The target is an acylphosphatase from Apilactobacillus, with the sequence: MSNKSINVIVKGIVQGVGYRVTVKRIANELNIVGTVQNLKNGNVKIVAAGNSNKIEKFITLIKNNPTPFSKVDDISIESNYQNNNKYSDFKIII

The starting binder is an antibody Fv, with heavy-chain (VH) and light-chain (VL) sequences: VH: EVQLVQSGAEVKKPGASVKVSCKASGYTFTSHVIHWVRQAPGQGLEWIGGIAIILDTTVYRRKFQGRVTMTADTSTSTVYMELSSLRSEDTAVYYCARPSLSDFIDVWGQGTLVTVSS VL: DVQVTQSPSSLSASVGDRVTITCRSSQSDKYYKVIATLSWYLHKPGKAPQLLIYEASTRASGVPDRFSGSGSGTDFTLTISSLQPEDFATYYCMQFQFWPITFGQGTKVEIK

Predicted complex (target, then binder):
């Protein structure tokens, strides 16, 4: 199932522009599980787990302004080394 | 209180242009996209396009591409939608609308009736 | 474009009736599209649309408990448990996930 897990912080114009729902769509198309949420500071946090090749494609897609009104200014990626499988799907959370 | 206040009703002839204003107040003007939505008589709601003000980026629905221009004036916190080459089927109430940061429209302008008639 | 299609287009109902309106996402020539964030609006002539439900099932502030939303994926339902005189209006679903933003064609709820 999962070969790689990451935590991502996305900075830019990424709230109110359809970004979280587009991230969920991309994750589902790539069989990636995890979460996406708006942070109070205006950033978006993503937790993503899946096949390593699919995770690399996911990163590329979510940083390349995946909605008409979004602009990703910076993306911070951290490998997630947790052993347990916390997710069975990809969810938008609060 | 967040408000969007639109300009008054317009009557135009076919082939003319109309420019509708939408003045925003009660929030940081550049922090949200502004969308435009219309409703022709007896029809449903139709998205026309939107403007991301801080980016000066516009996206238009394909059927309006080439006839619609959206602009913003940050000094007056006002968005404009201009529709050219008007036809009778462009008769509609035009709304500006602000999405929440959680991706639903939470604030609407009061609407501007545009009538296109000979 | 991803279309959201409402059913029925209109209905007649009496005060106190239970009313159910459905919204289905459809595609004409592409993959079916799952909708995660569907909204419902009430619209009366001469007024701006009014948000009722966002994120499929969350009531907007000030919206009475008789309004409820449910569904996920491609099929969504707005239910009015006991219709009131002020509820006679046209109802729209809206998807904000795929571009362009699209609305259902509307469901007119009339007195009868």
């Amino acid at each position: 199932m999962s070969n790689k897990s990451i935590n991502v912080i996305v900075k830019g114009i990424v709230q109110g522009v359809g970004y979280r729902v587009t991230v969920k769509r991309i994750a589902n198309e790539l069989n990636i599980v995890g979460t996406v949420q708006n942070l109070k500071n205006g950033n978006v946090k993503i937790v993503a787990a899946g096949n390593s090749n699919k995770i690399e494609k996911f990163i590329t897609l979510i940083k390349n302004n995946p909605t008409p009104f979004s602009k990703v200014d910076d993306i911070s990626i951290e490998s997630n080394y947790q052993n347990n499988n916390k997710y069975s799907d990809f969810k938008i959370i609060i | 209180e967040v408000q969007l206040v639109q300009s008054g009703a317009e009557v135009k002839k076919p082939g003319a242009s109309v420019k509708v204003s939408c003045k925003a107040s009660g929030y940081t003007f550049t922090s949200h996209v502004i969308h435009w939505v219309r409703q022709a008589p007896g029809q449903g709601l139709e998205w026309i396009g939107g403007i991301a003000i801080i980016l000066d980026t516009t996206v238009y629905r394909r059927k309006f591409q080439g006839r619609v221009t959206m602009t913003a004036d940050t000094s007056t916190s006002t968005v404009y939608m201009e529709l050219s080459s008007l036809r009778s089927e462009d008769t509609a109430v035009y709304y500006c609308a602000r999405p929440s940061l959680s991706d639903f429209i939470d604030v609407w302008g009061q609407g501007t009736l545009v009538t296109v008639s000979s | 474009d991803v279309q959201v299609t409402q059913s029925p287009s209109s209905l007649s109902a009496s005060v106190g009736d239970r009313v159910t309106i459905t919204c289905r996402s459809s595609q004409s020539d592409k993959y079916y599209k799952v909708i995660a964030t569907l909204s419902w609006y009430l619209h009366k002539p001469g007024k701006a649309p009014q948000l009722l439900i966002y994120e499929a099932s969350t009531r907007a502030s000030g919206v009475p408990d008789r309004f409820s939303g449910s569904g996920s994926g491609t099929d969504f339902t707005l239910t009015i448990s006991s219709l009131q005189p002020e509820d006679f209006a046209t109802y729209y679903c809206m998807q904000f996930q795929f571009w362009p933003i699209t609305f259902g064609q509307g469901t007119k709820v009339e007195i009868k």

Residues are numbered sequentially along each chain, not by an antibody scheme. The site spans the target's Gln15 to Gly18 loop, the following helix with its basic Arg20, Lys24 and Arg25, and a hydrophobic patch formed by Ile13, Pro68 and Phe69. In the starting design, CDR-H3 hydrogen-bonds to the loop, the light chain meets the helix, and both chains gather around Phe69. All structures and binding effects here are model predictions, and experiments might show otherwise.

## Design 1: heavy-chain 54

Heavy-chain Ile54, which rests against target Ile13, is changed to Val. The predicted effect is neutral, and the starting design stays in place. Valine still reaches Ile13, so the extra carbon of isoleucine seems dispensable.

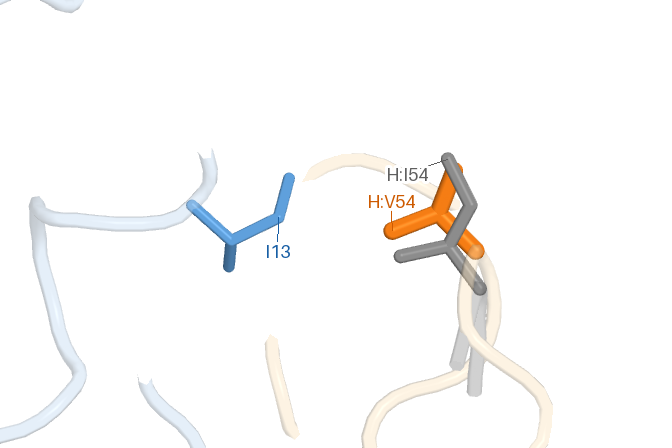
Heavy-chain Ile54 to Val beside target Ile13, with the old side chain gray, the new one orange and the target blue. Only one of the repeated predictions is pictured each time, with dashes for its possible hydrogen bonds; the text goes by what most predictions agree on, which may be fewer bonds.

## Design 2: heavy-chain 50

The edit is heavy-chain Gly50 to Ile, at a CDR-H2 position that grazes target Phe69. It is computed to be unfavorable and is dropped. No reliable bound arrangement emerges, so contacts cannot explain the result, although a branched side chain may simply lack room here.

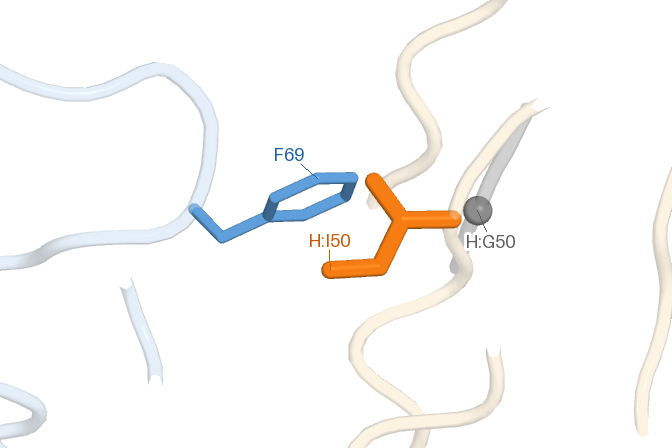
Heavy-chain Gly50 to Ile near target Phe69, with the variant laid onto the earlier pose.

## Design 3: heavy-chain 51

Heavy-chain Ile51 to Val alters another residue at the fringe of target Phe69. Predicted binding is essentially unchanged, and isoleucine is retained. Valine makes the same marginal contact, which probably explains the tolerance.

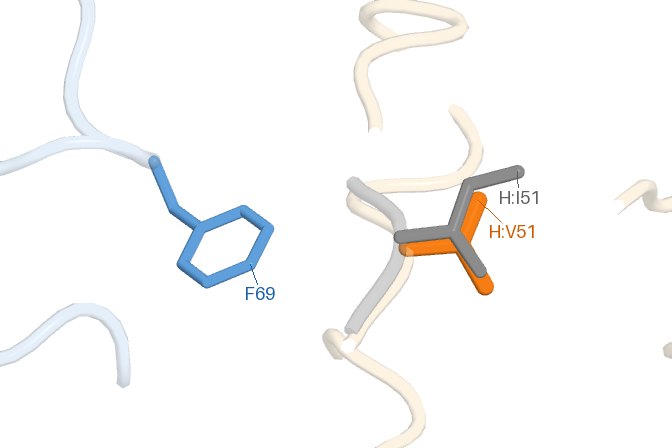
Heavy-chain Ile51 to Val near target Phe69.

## Design 4: light-chain 33

In CDR-L1, light-chain Lys33 to Asp reverses the charge of a residue that only brushes target Glu29. The predicted effect is positive, making this the best design so far.

Asp33 forms a salt bridge with target Lys24, while light-chain Ala36 and Phe98 lose their packing against target Lys24 and Arg25, respectively. An acid likely suits this largely basic helix better than another positive charge does.

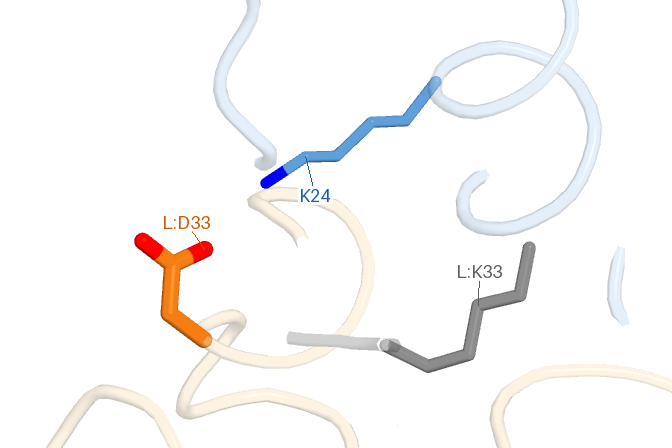
Light-chain Lys33 to Asp beside target Lys24, with the old binder laid onto the new pose.

## Design 5: light-chain 34 and 36

This design pairs light-chain Val34 to Gly with Ala36 to Asn. Val34 has no consistent target contact, and Ala36 just reaches target Ile92. Together the edits are computed to be unfavorable, and neither is kept.

Asn36 lies against target Lys24, light-chain Gln97 meets target Val21, and heavy-chain Asp103 gains a hydrogen bond to the target Gly16 backbone. These gains do not explain the outcome; glycine may loosen CDR-L1, but its effect is not isolated.

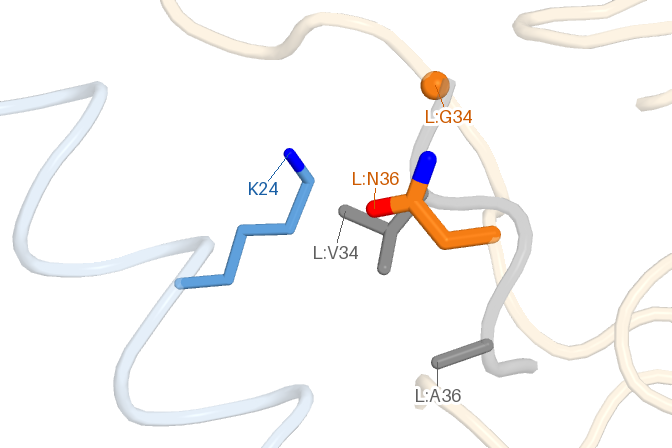
Light-chain Val34 to Gly and Ala36 to Asn near target Lys24, with the old binder laid onto the new pose.

## Design 6: light-chain 99

Light-chain Trp99 in CDR-L3 covers target Pro68 and Phe69, and here it becomes Phe. The predicted effect is negative, so tryptophan stays. Phenylalanine touches both residues too, but may fit them less well in this version of the loop.

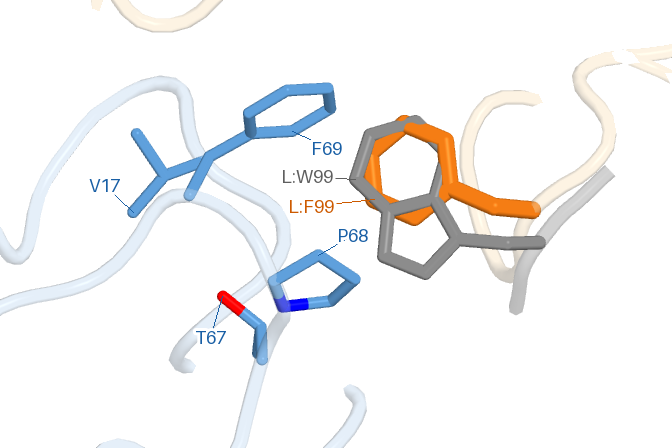
Light-chain Trp99 to Phe among target Val17, Thr67, Pro68 and Phe69.

## Design 7: heavy-chain 51 and light-chain 55

Heavy-chain Ile51 to Ala, at the edge of target Phe69, comes with light-chain Glu55 to Asp, which shortens a residue lying against target Ile94. The combination is computed to be unfavorable and is set aside.

Ala51 still skims Phe69 and heavy-chain Asp103 gains a hydrogen bond to the target Gly16 backbone, but Asp55 has no lasting contact. Either the shorter reach or poorer packing within the heavy chain could be responsible.

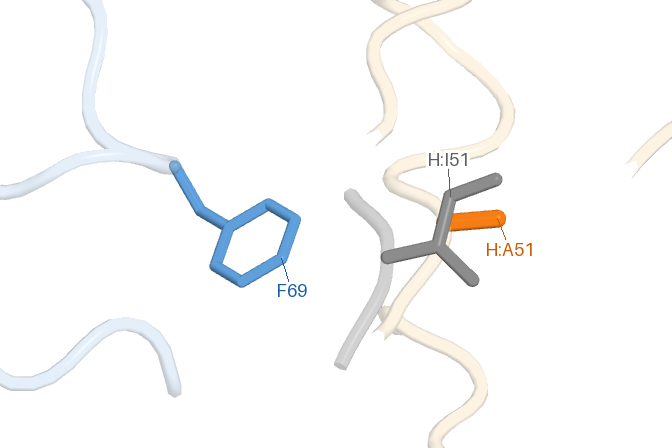
Heavy-chain Ile51 to Ala near target Phe69.

## Design 8: heavy-chain 101

The edit is heavy-chain Leu101 to Lys, in CDR-H3. Leucine lies against target Gln15, and its backbone hydrogen-bonds to target Asn38 and the Gly16 backbone. With a positive predicted effect, Lys101 joins light-chain Asp33 in the best design so far.

Lysine keeps the same contacts, while the backbone of heavy-chain Ser102 loses its hydrogen bond to target Arg20. The contacts leave the gain unexplained, though longer-range electrostatics might contribute.

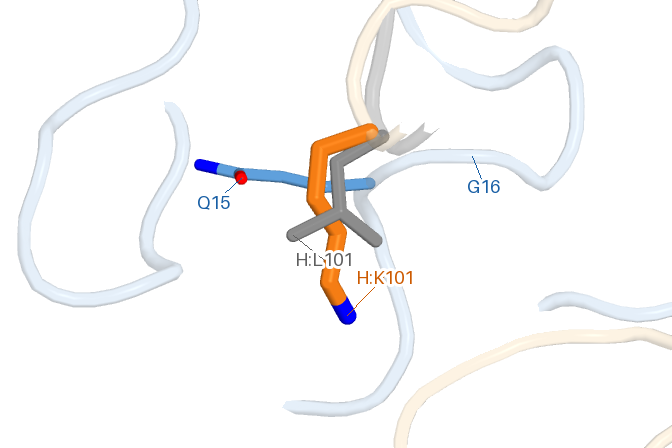
Heavy-chain Leu101 to Lys beside target Gln15 and Gly16.

## Design 9: heavy-chain 101

Heavy-chain Lys101 to Gln removes the charge from the residue contacting target Gln15, Gly16 and Asn38. The predicted effect is strongly negative, and lysine remains.

Glutamine preserves the packing and both backbone hydrogen bonds, so these cannot account for the drop. That lysine outranks both neutral residues suggests that its charge matters.

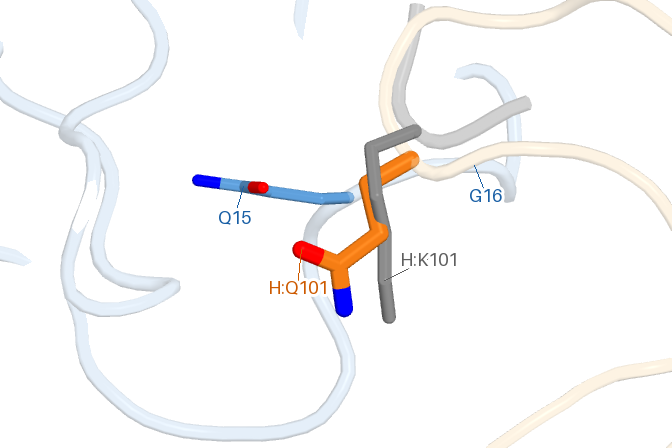
Heavy-chain Lys101 to Gln beside target Gln15 and Gly16.

## Design 10: light-chain 99

Light-chain Trp99 to Leu replaces the aromatic ring over target Pro68 and Phe69 with an aliphatic group. This is computed to be unfavorable and is not carried forward. Leucine retains both partners, and heavy-chain Thr57 now meets Phe69, so the cost may lie in details of fit within this loop.

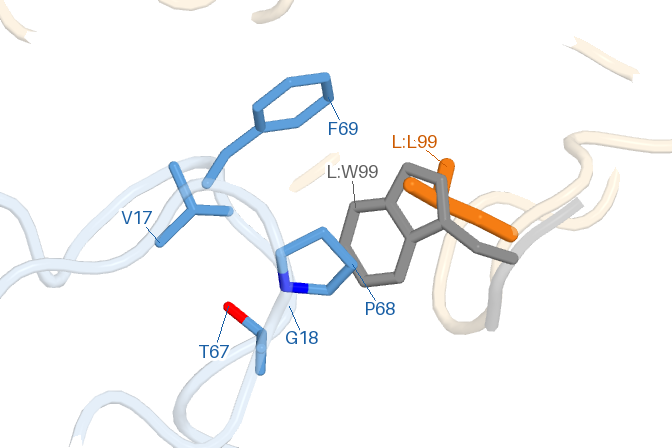
Light-chain Trp99 to Leu among target Val17, Gly18, Thr67, Pro68 and Phe69.

## Design 11: heavy-chain 51 and light-chain 33

The edits are heavy-chain Ile51 to Asn and light-chain Asp33 to Glu. Ile51 grazes target Phe69, while Asp33 sits against target Lys24 and Ile92 and forms the Lys24 salt bridge. Their joint predicted effect is negative, and both are discarded.

Asn51 stays marginal, and Glu33 scarcely reaches Lys24. The light-chain Lys30 backbone loses a hydrogen bond to target Asn28, although heavy-chain Ser102 regains its bond to target Arg20. The longer acid may misplace its charge, but a polar residue at heavy-chain 51 could also be costly.

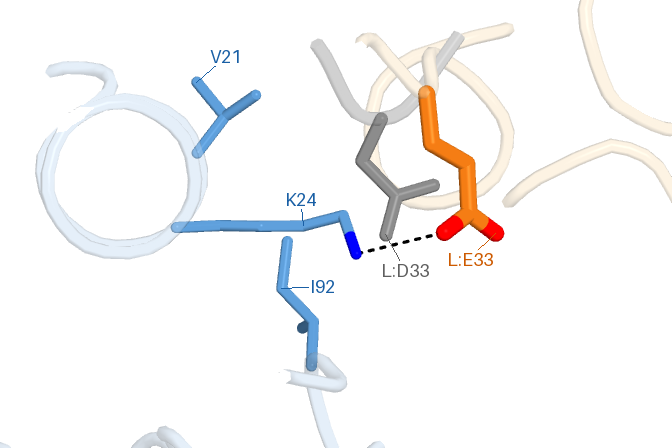
Light-chain Asp33 to Glu near target Val21, Lys24 and Ile92.

## Design 12: heavy-chain 59 and light-chain 33

Heavy-chain Val59 to Ala trims a contact with target Pro68 and Phe69, while light-chain Asp33 to Lys replaces the partner of target Lys24. The pair is computed to be unfavorable, leaving the best design so far unchanged.

Ala59 keeps only Phe69, and Lys33 finds no stable partner. Light-chain Lys30 and Tyr31 lose contacts with target Asn28, as does light-chain Glu55 with target Ile94. Charge repulsion and reduced hydrophobic packing may both contribute.

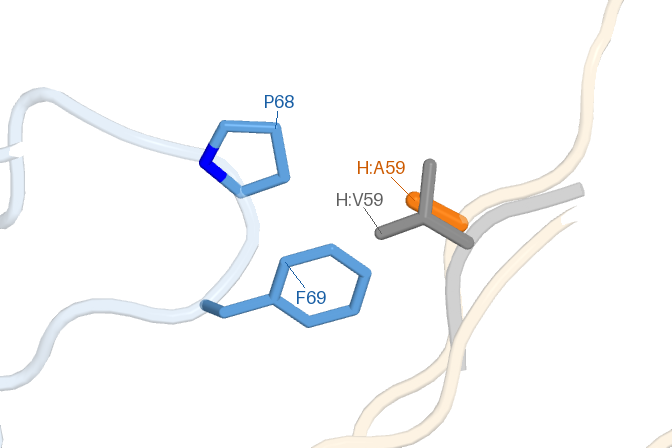
Heavy-chain Val59 to Ala beside target Pro68 and Phe69.

## Design 13: light-chain 98 and 99

Light-chain Phe98 to Gly and Trp99 to Ala remove adjacent aromatic side chains. Phe98 only brushes target Val21, whereas Trp99 covers target Pro68 and Phe69. The predicted effect is positive, and both edits enter the best design so far.

Ala99 still contacts Pro68 and Phe69, and Gly98 lightly touches target Val17, Gly18 and Phe69. Light-chain Phe96 gains packing against target Gly16, and the light-chain Tyr31 backbone hydrogen-bonds to target Asn28. Shrinking both residues may let CDR-L3 settle in a way that Phe or Leu at 99 alone does not, but neither edit can be credited separately.

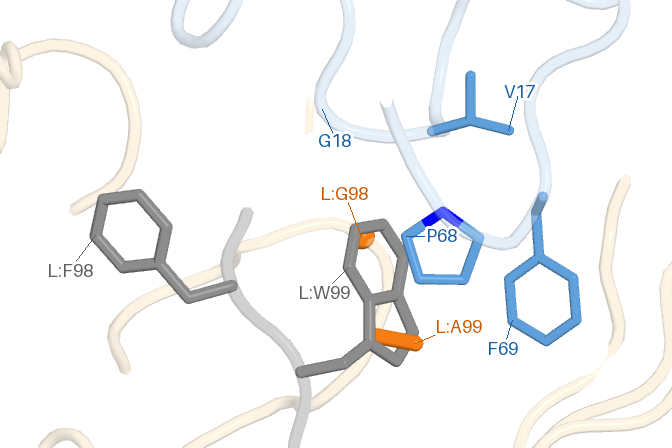
Light-chain Phe98 to Gly and Trp99 to Ala near target Val17, Gly18, Pro68 and Phe69, with the old binder laid onto the new pose.

## Design 14: heavy-chain 57 and 100

Heavy-chain Thr57 to Ile is combined with Ser100 to Ala. Thr57 rests on target Phe69, and Ser100 skims target Gly16. The design is computed to be unfavorable and is not kept. Contacts are unchanged and offer no explanation, though each edit removes a hydroxyl that might support its loop.

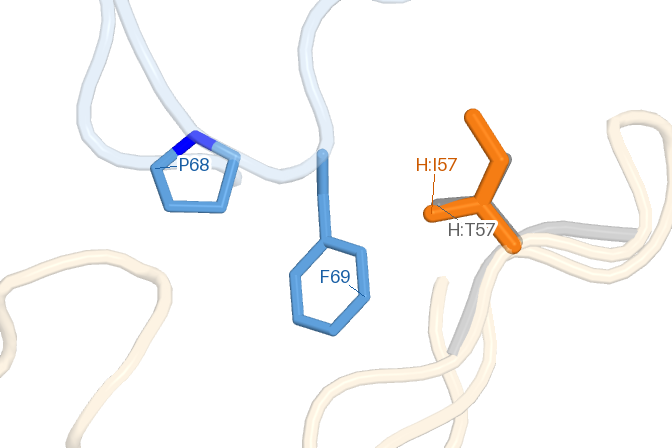
Heavy-chain Thr57 to Ile near target Pro68 and Phe69.

## Design 15: heavy-chain 54 and light-chain 96

Heavy-chain Ile54 to Trp enlarges the residue on target Ile13, and light-chain Phe96 to Leu shrinks the one on target Gly16 and Val17. The predicted effect is negative, so neither is adopted.

Trp54 reaches target Ile13, Val17, Phe69 and Lys71 and hydrogen-bonds to the Phe69 backbone. Heavy-chain Leu55 trades Ile13 for Phe69, and light-chain Gln97 meets target Val21. However, Leu96 loses steady contact, heavy-chain His35 leaves Phe69, and light-chain Ala99 leaves target Pro68. These losses plausibly outweigh the added contacts, though either edit could be responsible.

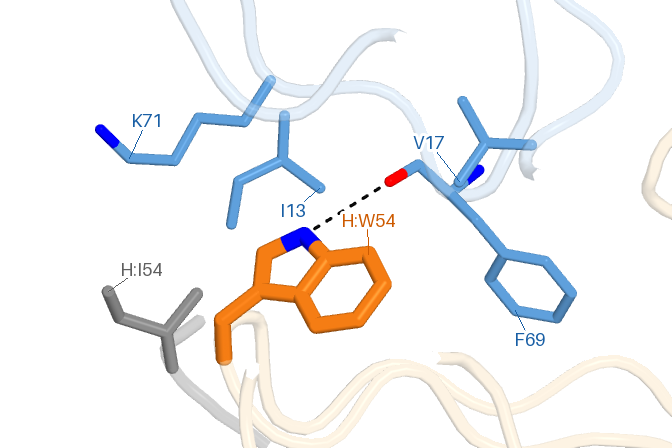
Heavy-chain Ile54 to Trp among target Ile13, Val17, Phe69 and Lys71.

## Design 16: heavy-chain 99

Heavy-chain Pro99 to Met changes a CDR-H3 residue that just reaches target Gly16. The edit is computed to be favorable and is kept.

Methionine packs against Gly16, while light-chain Phe96 gives up that contact. Glycine leaves its backbone exposed, and a long, flexible side chain probably covers it better than proline can.

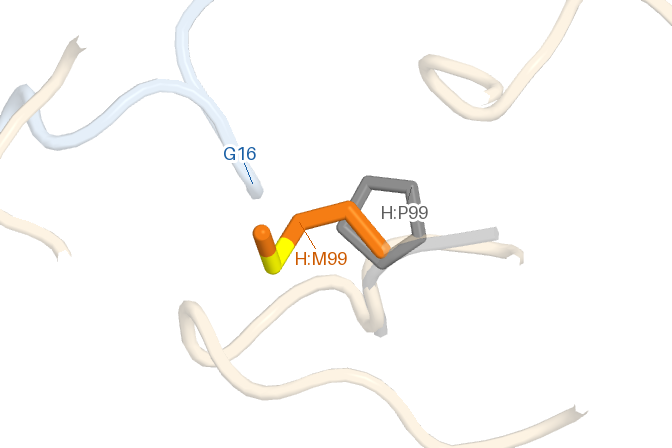
Heavy-chain Pro99 to Met beside target Gly16.

## The overall best design

Design 16 ranks highest, with the sequences: VH: EVQLVQSGAEVKKPGASVKVSCKASGYTFTSHVIHWVRQAPGQGLEWIGGIAIILDTTVYRRKFQGRVTMTADTSTSTVYMELSSLRSEDTAVYYCARMSKSDFIDVWGQGTLVTVSS VL: DVQVTQSPSSLSASVGDRVTITCRSSQSDKYYDVIATLSWYLHKPGKAPQLLIYEASTRASGVPDRFSGSGSGTDFTLTISSLQPEDFATYYCMQFQGAPITFGQGTKVEIK

It carries heavy-chain Pro99 to Met and Leu101 to Lys, plus light-chain Lys33 to Asp, Phe98 to Gly and Trp99 to Ala. Relative to the start, the predicted effect is strongly positive, and the interface is modelled with confidence.

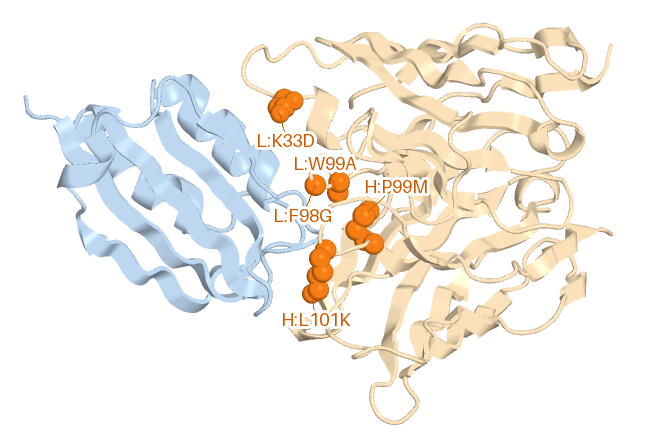
The whole final complex, with the target pale blue, the binder pale orange and side chains that differ from the start as orange spheres.

## What this target wants

Along the target helix, the predictions favor acids facing basic residues: light-chain Asp33 pairs with target Lys24, and light-chain Asp29 with target Arg25. Light-chain Tyr31, Tyr32 and Thr37 supply the surrounding packing.

At the target's Gln15 to Gly18 loop, they favor heavy-chain Met99 for packing, Lys101 for its backbone hydrogen bonds and probably its charge, and Asp103 for bonds to the loop backbone and a salt bridge with target Arg20. Aromatic light-chain Phe96 covers target Val17.

On the hydrophobic patch, they favor the moderately sized, mostly nonpolar heavy-chain Val33, His35, Ile54, Leu55 and Val59, with light-chain Gly98 and Ala99 as a pair.

The predictions argue against Ile at heavy-chain 50, Gln at heavy-chain 101, Lys at light-chain 33, and Phe or Leu as lone edits at light-chain 99. They also caution against choosing a design for its added contacts alone, since several that gain contacts rank lower.